The starting design is a 113-residue nanobody (VHH) that sits against two helical stretches of enamine/imine deaminase and the loops beside them.

Target sequence: MGKETIHTDDGPPAAGAYSQATTDGDLVFTAGQIALTPDGDPLSGEPIAVQTERALDNLAAVLEAAGTDFGNVLKTTVYLADIDDFEAMNEVYASYFESEPPARSAVQAGALPLGMAVEIEAVATRP

Starting nanobody: DVQLQASGGGSVQAGGSLRLSCVASQNVDDFYSMGWYRQVPGSQRERVALIEDDKPKYAGSVEGRFTISRDNAKNSIYLQMNNLKPEDSAVYYCRAINPKLYWGQGTQVTVSS

Folding the sequences together gives this model.
Amino acid sequence: MGKETIHTDDGPPAAGAYSQATTDGDLVFTAGQIALTPDGDPLSGEPIAVQTERALDNLAAVLEAAGTDFGNVLKTTVYLADIDDFEAMNEVYASYFESEPPARSAVQAGALPLGMAVEIEAVATRP
Amino acid sequence: DVQLQASGGGSVQAGGSLRLSCVASQNVDDFYSMGWYRQVPGSQRERVALIEDDKPKYAGSVEGRFTISRDNAKNSIYLQMNNLKPEDSAVYYCRAINPKLYWGQGTQVTVSS
């Protein structure tokens, strides 16, 4: 079997029936990352820029634990509670992908866990 | 609007030290995070060090050599850079978040072998 699960204490722990990421050895699929601190504290009342940074730093920690990084990300999916937050989200997002950005979908969801404003998931290659 | 002014760059031989300063136009406790990023021409900016809710974090390439600190009385953060290597040469930028993303102007660090 080629499936491995990924865990790190540098991001919020998986609470429930999911892993922070999985890999077949070549591709890494992350869980959706939201603005929880590694200690599990939610930032759901904070501005979208704060939530986006926390979500992307959680994503960075998961990718690192999987043996990859943002430079190897092929695709991101950004879920927004309110699409009008797109520009403010994107300013922070762009600072993580200044060159050769991955493919991206951005979409408004009806609601996100814990009342979050943003959730981000990624697919990456492993070097 | 928030202004961030970075300074303290310069030229130094490998093994040397420099201290960067970033002065904010508001209380630095008001930011969710503040930190230092660096960029060589043709590459994206990379995070070097960050203070997030009073907790410092470092890129692996600088851990043990660089120290980020905050002085609330001076509305400043600092980056103490010890045991500098030629690969640390870059333009260094101060960055802060809350309510939105702010960047300072860069300060050049050049480390010669």

All structures here are computed, and changes in binding are judged from predicted interfaces, not from laboratory measurements. Residues are numbered sequentially along each chain, not by an antibody scheme.

In the middle of the site, target E53 forms a salt bridge with binder R95 in CDR3 and a hydrogen bond with binder S33 in CDR1. Nearby, binder Y32, I97, N98, P99 and L101 cover a largely nonpolar surface that includes target L43, P47, A49, V50 and V92. CDR2 contributes charge pairs, binder E52 with target R54 and binder K55 with target D39. The framework also takes part: its Q44 and R45 meet target E98, and its R47 reaches target D57 and Y96.

Each candidate edits the current lead, the best nanobody so far, which at first is the starting design.

## Candidate 1: position 95

With R95→V, the nanobody is predicted to bind much more weakly. The arginine pairs with target E53 and donates a hydrogen bond to target S95. Valine is short and nonpolar and can do neither, which probably explains the loss. The variant has no reliable placement on the target, so its new contacts are unknown.

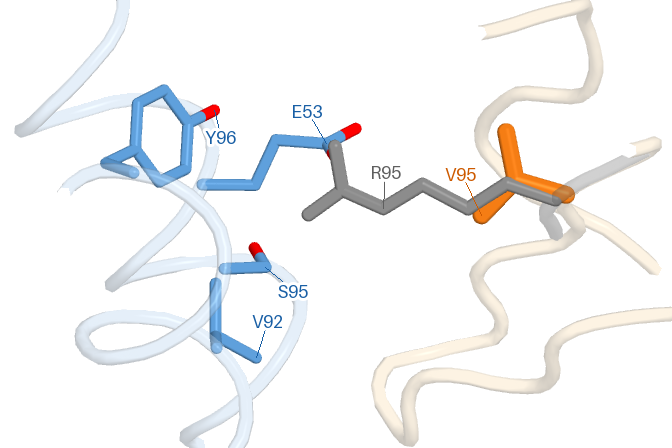
R95→V overlaid on the earlier pose near target E53, V92, S95 and Y96, with the old side chain gray, the new one orange and target residues blue. In every panel, a dashed line is a polar contact in that particular model; the text follows the consensus of the predictions, so the two can differ.

## Candidate 2: positions 33, 95 and 100

S33→Y/R95→W/K100→Y sharply decreases predicted affinity. Binder K100 only grazes target A49, but binder S33 and R95 are polar partners of target E53. Large aromatic rings may crowd that glutamate while leaving its charge uncompensated, though the modelled complex is too uncertain to confirm this.

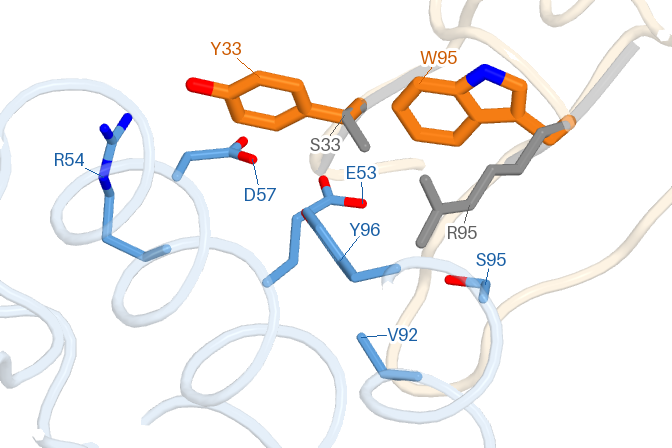
S33→Y/R95→W overlaid on the earlier pose, with target E53, R54, D57 and S95.

## Candidate 3: positions 57 and 101

K57→R/L101→F is predicted to bind far worse, and finds no convincing pose. Binder K57 lies near the like charge of target R54, a mismatch that arginine preserves. Binder L101 rests on target V92, where a rigid phenyl ring may fit poorly. Both edits look conservative, and either could be responsible.

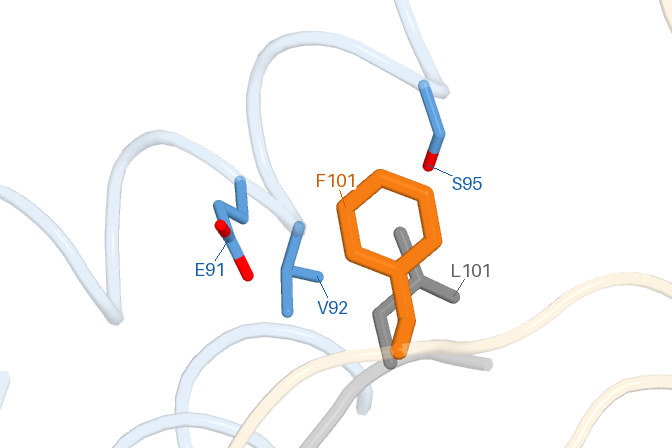
L101→F beside target E91, V92 and S95.

## Candidate 4: positions 33, 52 and 55

Predicted affinity falls steeply with S33→G/E52→R/K55→Y. The edits remove the hydroxyl that bonds to target E53, the acid that pairs with target R54 and the amine that pairs with target D39. The new arginine could also repel target R54, but no dependable structure emerges to show which change matters most.

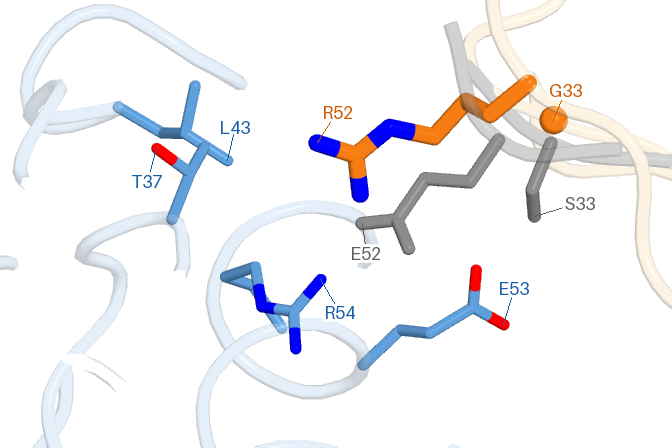
S33→G/E52→R superimposed on the earlier pose, with target T37, L43, E53 and R54.

## Candidate 5: positions 33 and 97

The pair S33→T/I97→S is predicted to bind much more weakly, and its placement is uncertain. Binder I97 lies against target A49, V50, E53 and V92, and a small polar serine would probably leave that surface poorly covered. Threonine meanwhile adds a methyl group beside target E53, so the loss may be shared.

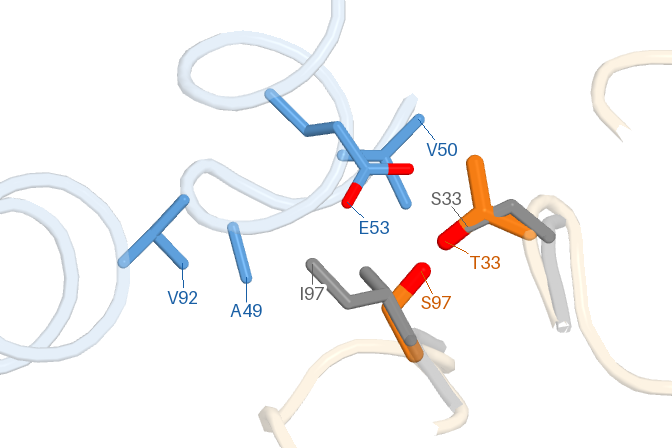
S33→T/I97→S overlaid on the earlier pose, with target A49, V50, E53 and V92.

## Candidate 6: positions 95, 97 and 99

R95→T/I97→F/P99→I brings a large decrease in predicted affinity. Threonine cannot replace the salt bridge to target E53, phenylalanine needs more room over target A49 and V50, and isoleucine replaces the rigid proline touching target P47. No trustworthy pose results. Given candidate 1, losing the arginine may be explanation enough.

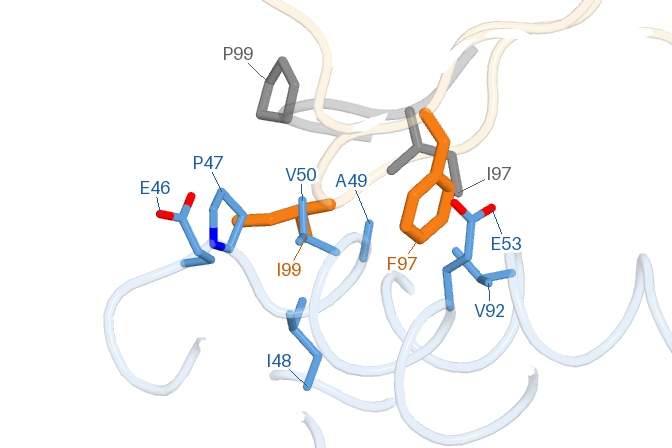
I97→F/P99→I superimposed on the earlier pose, with target P47, A49, V50 and E53.

## Candidate 7: position 33

On its own, S33→T is predicted to bind worse. Threonine keeps the hydrogen bond to target E53 and also packs against it. Elsewhere, binder R47 gains a salt bridge to that glutamate, while binder I97 loses touch with target V92. The methyl group may disturb nearby packing, but these contacts do not clearly explain the decline. The starting design remains the current lead.

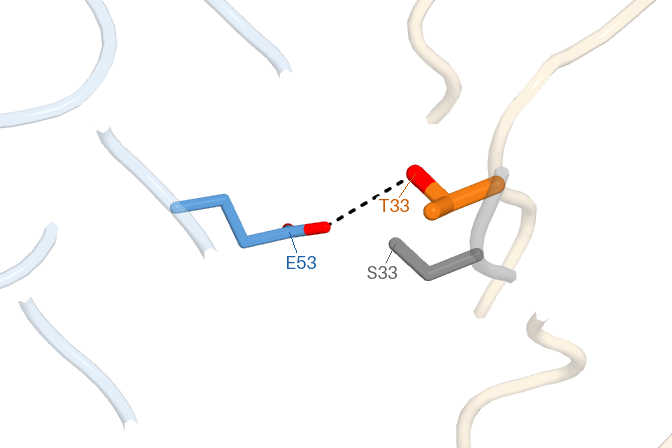
S33→T beside target E53.

## Candidate 8: positions 53 and 100

With D53→G/K100→R, the nanobody is predicted to bind more tightly. Where lysine only brushes target A49, arginine forms a salt bridge with target E91, its long reach and broad charged tip suiting a carboxylate.

Binder position 53 has no persistent target contact before or after. The new bridge is a plausible cause, but glycine could also help by relaxing CDR2 or removing negative charge near an acidic target. Both edits pass into the current lead.

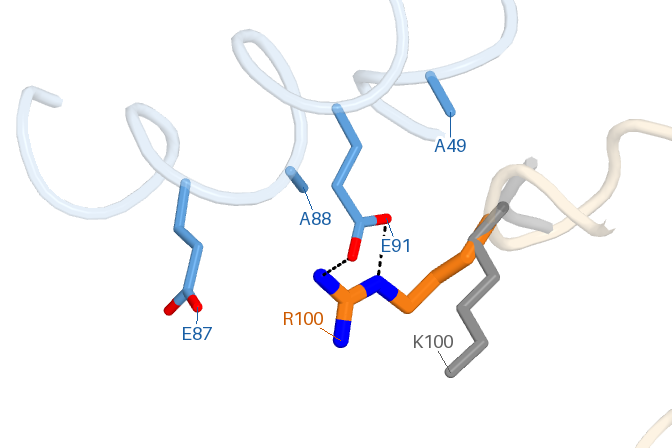
K100→R with target A49, E87, A88 and E91.

## Candidate 9: positions 32 and 55

Y32→F/K55→S is predicted to bind far worse than the current lead. Binder Y32 lies on target L43 and V50, and phenylalanine keeps its ring but drops the hydroxyl. Serine gives up the charge that pairs with target D39. The variant cannot be placed confidently, and the costs of these edits cannot be separated.

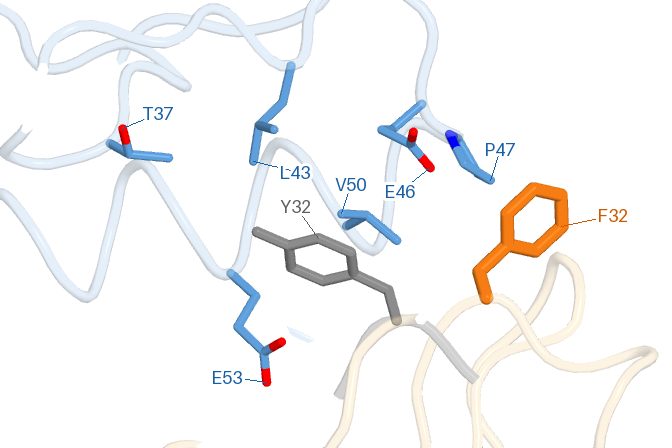
Y32→F with target L43, E46, P47 and V50.

## Candidate 10: positions 55, 97 and 98

Predicted affinity decreases greatly with K55→F/I97→V/N98→T, leaving no reliable pose. Valine and threonine reshape the side chains over target V50, while phenylalanine cannot form the salt bridge to target D39. Losing binder K55 is common to this candidate and the previous one, which suggests that its charge matters without proving it.

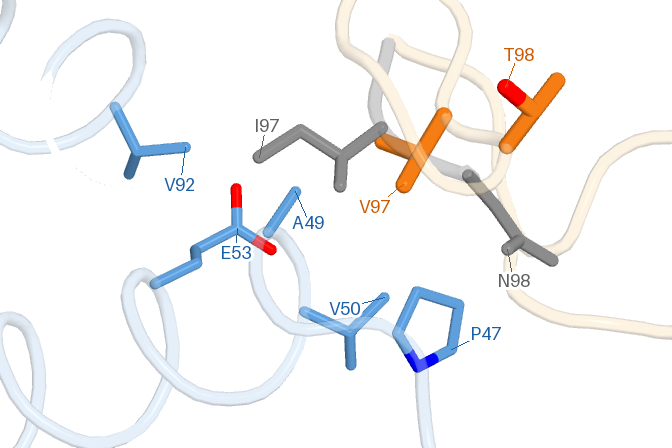
I97→V/N98→T near target P47, A49, V50 and E53.

## Candidate 11: positions 33 and 100

The combination S33→G/R100→K is predicted to bind much more weakly. Glycine has no hydroxyl for target E53, and the return to lysine removes the arginine paired with target E91. The starting design docks with that lysine whereas this variant has no clear placement, so the glycine probably contributes, perhaps by loosening CDR1.

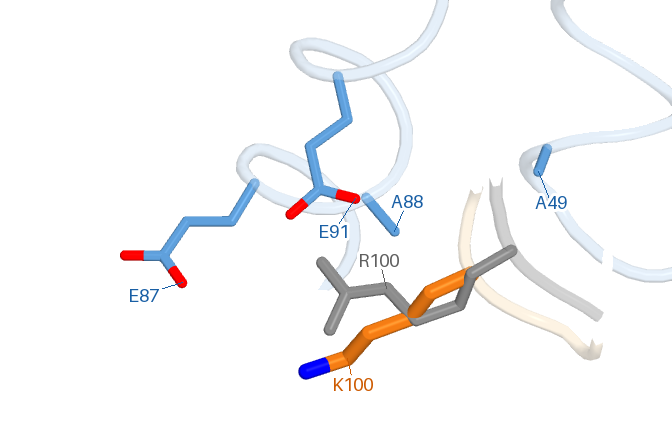
R100→K with target A49, E87, A88 and E91.

## Candidate 12: position 99

P99→E increases predicted affinity and is carried forward. Glutamate lies against target P47 just as proline does, and the differences appear elsewhere. Binder Y32 shifts from target L43 to E46, and binder Q39 gains a hydrogen bond to target E98. Binder S33 loses its bond to target E53, and binder E52 its bridge to target R54.

This mixed exchange gives no clear explanation. One possibility is that removing proline's backbone constraint lets CDR3 settle differently.

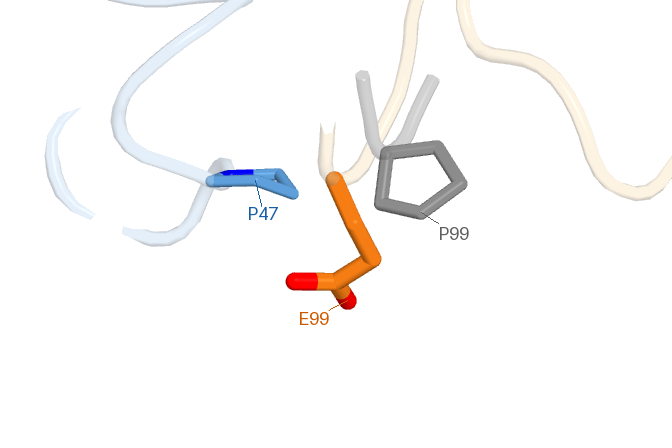
P99→E beside target P47.

## Candidate 13: positions 32, 98 and 100

With Y32→S/N98→D/R100→E, the design is predicted to bind far worse, and no credible pose remains. Serine removes the ring covering target E46 and V50. Aspartate adds a charge near nonpolar target P47, A49 and V50. Glutamate replaces an arginine that rests on target A88 and pairs with target E91, probably turning attraction into repulsion. Any of these could contribute.

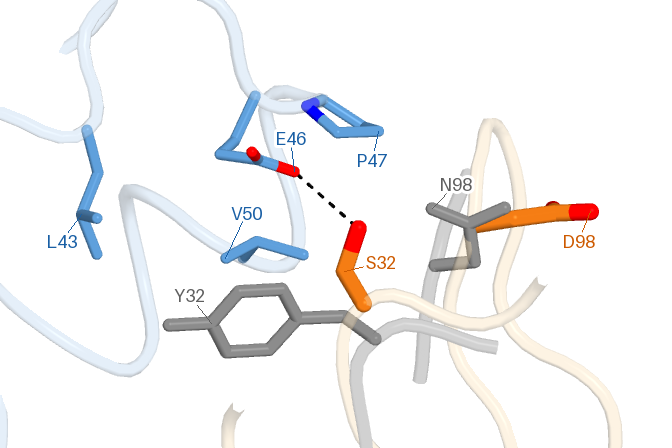
Y32→S/N98→D with target L43, E46, P47 and V50.

## Candidate 14: position 101

L101→V leaves predicted affinity essentially unchanged. Like leucine, valine sits against target E91 and V92, so a shorter aliphatic side chain seems sufficient here. The current lead keeps its leucine.

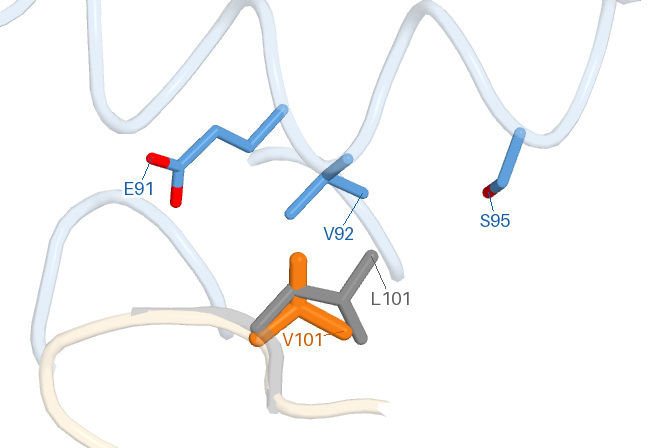
L101→V beside target E91, V92 and S95.

## Candidate 15: positions 97 and 101

I97→W/L101→I is predicted to bind much more weakly. In the current lead, binder I97 fits against target A49 and E53, and binder L101 against target E91 and V92. Since position 101 accepts valine, tryptophan's bulk is the likelier problem, although neither edit is tested alone and the variant's pose is uncertain.

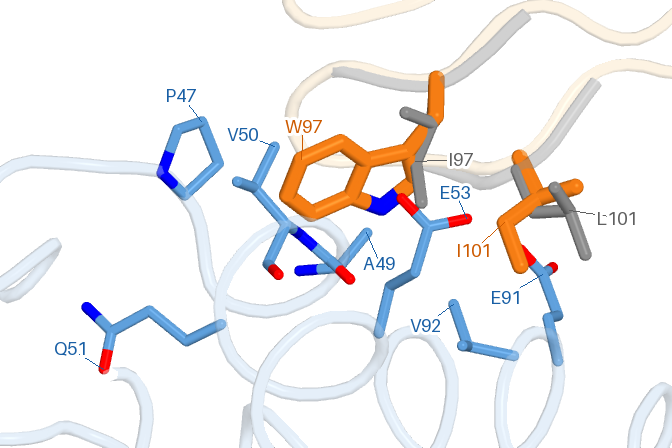
I97→W/L101→I overlaid on the earlier pose, with target A49, V50, E53, E91 and V92.

## Candidate 16: positions 97, 98 and 99

I97→V/N98→Q/E99→A is predicted to bind better and becomes the current lead. Valine retains contact with target A49 and E53 and adds target V50. Glutamine, like the asparagine before it, only skims the surface, and alanine touches target P47 more lightly than glutamate does.

Elsewhere, binder Y32 returns from target E46 to L43, binder S33 regains its bond to target E53, and binder Q44 bonds to the backbone of target S99. Binder Q39 lets go of target E98, and binder R47 of target E53. Smaller side chains at 97 and 99, or less negative charge, may help the loop seat, but no single edit can take the credit. Valine also appears in candidate 10, a reminder that a poor combination can contain an acceptable edit.

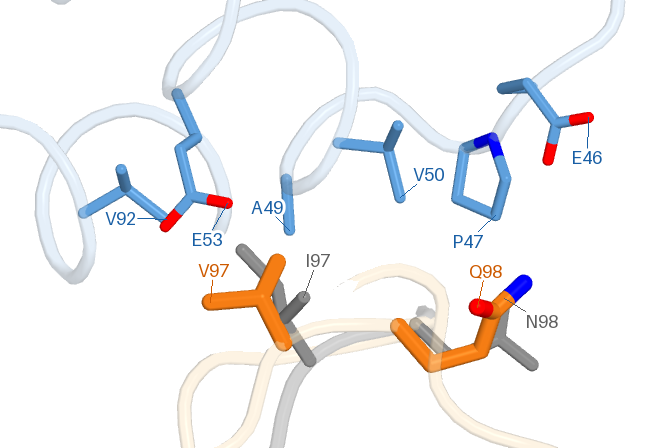
I97→V/N98→Q with target E46, P47, A49, V50 and E53.

## Candidate 17: position 95

Predicted affinity drops sharply with R95→P, and the edit is not kept. Proline makes no lasting target contact, so the salt bridge to target E53 and the hydrogen bond to target S95 disappear. Binder R45 also loses its bridge to target E98. Proline may distort the backbone, but the similar result with valine points to the missing arginine.

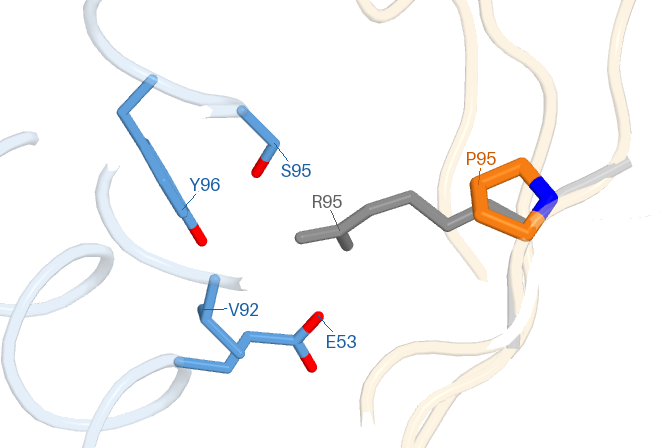
R95→P near target E53, V92, S95 and Y96.

## The resulting design

The best design is candidate 16, which carries D53→G/I97→V/N98→Q/P99→A/K100→R relative to the start. It is predicted to bind much more tightly than the starting nanobody, and its interface is modelled with confidence.

Final nanobody: DVQLQASGGGSVQAGGSLRLSCVASQNVDDFYSMGWYRQVPGSQRERVALIEGDKPKYAGSVEGRFTISRDNAKNSIYLQMNNLKPEDSAVYYCRAVQARLYWGQGTQVTVSS

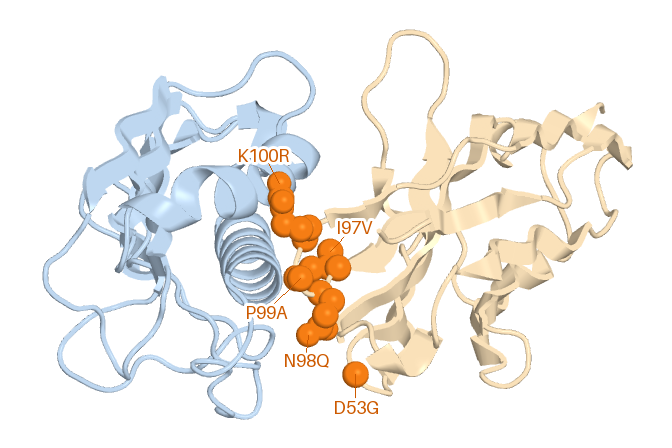
The whole final complex, with the target pale blue, the binder pale orange and side chains that differ from the start as orange spheres.

## What this target wants from a binder

The predictions favor positive side chains placed against the target's acids. The clearest case is binder R95 at target E53, where every replacement tried comes with a large predicted loss. Binder R100 pairs with target E87 and E91 in the final model, and binder K55 with target D39, though support for these comes from combined edits. Charge matching is local, since target R54 takes an acidic partner in binder E52. Framework Q44, R45 and R47 hold the region around target E98 and D57, but their importance is untested.

Between the charges, the predictions favor a close fit: serine over threonine at binder 33, a modest aliphatic residue at 97, and leucine or valine at 101. They are also consistent with keeping binder Y32 over target L43 and V50. Binder 98 and 99 end up with only light contact, and 99 need not be proline.

The changes to avoid, by these predictions, are removing binder R95, stripping or reversing the paired charges, and putting bulky aromatics or a small polar residue at binder 97. Only the first rests on single edits; the others are inferred from combinations.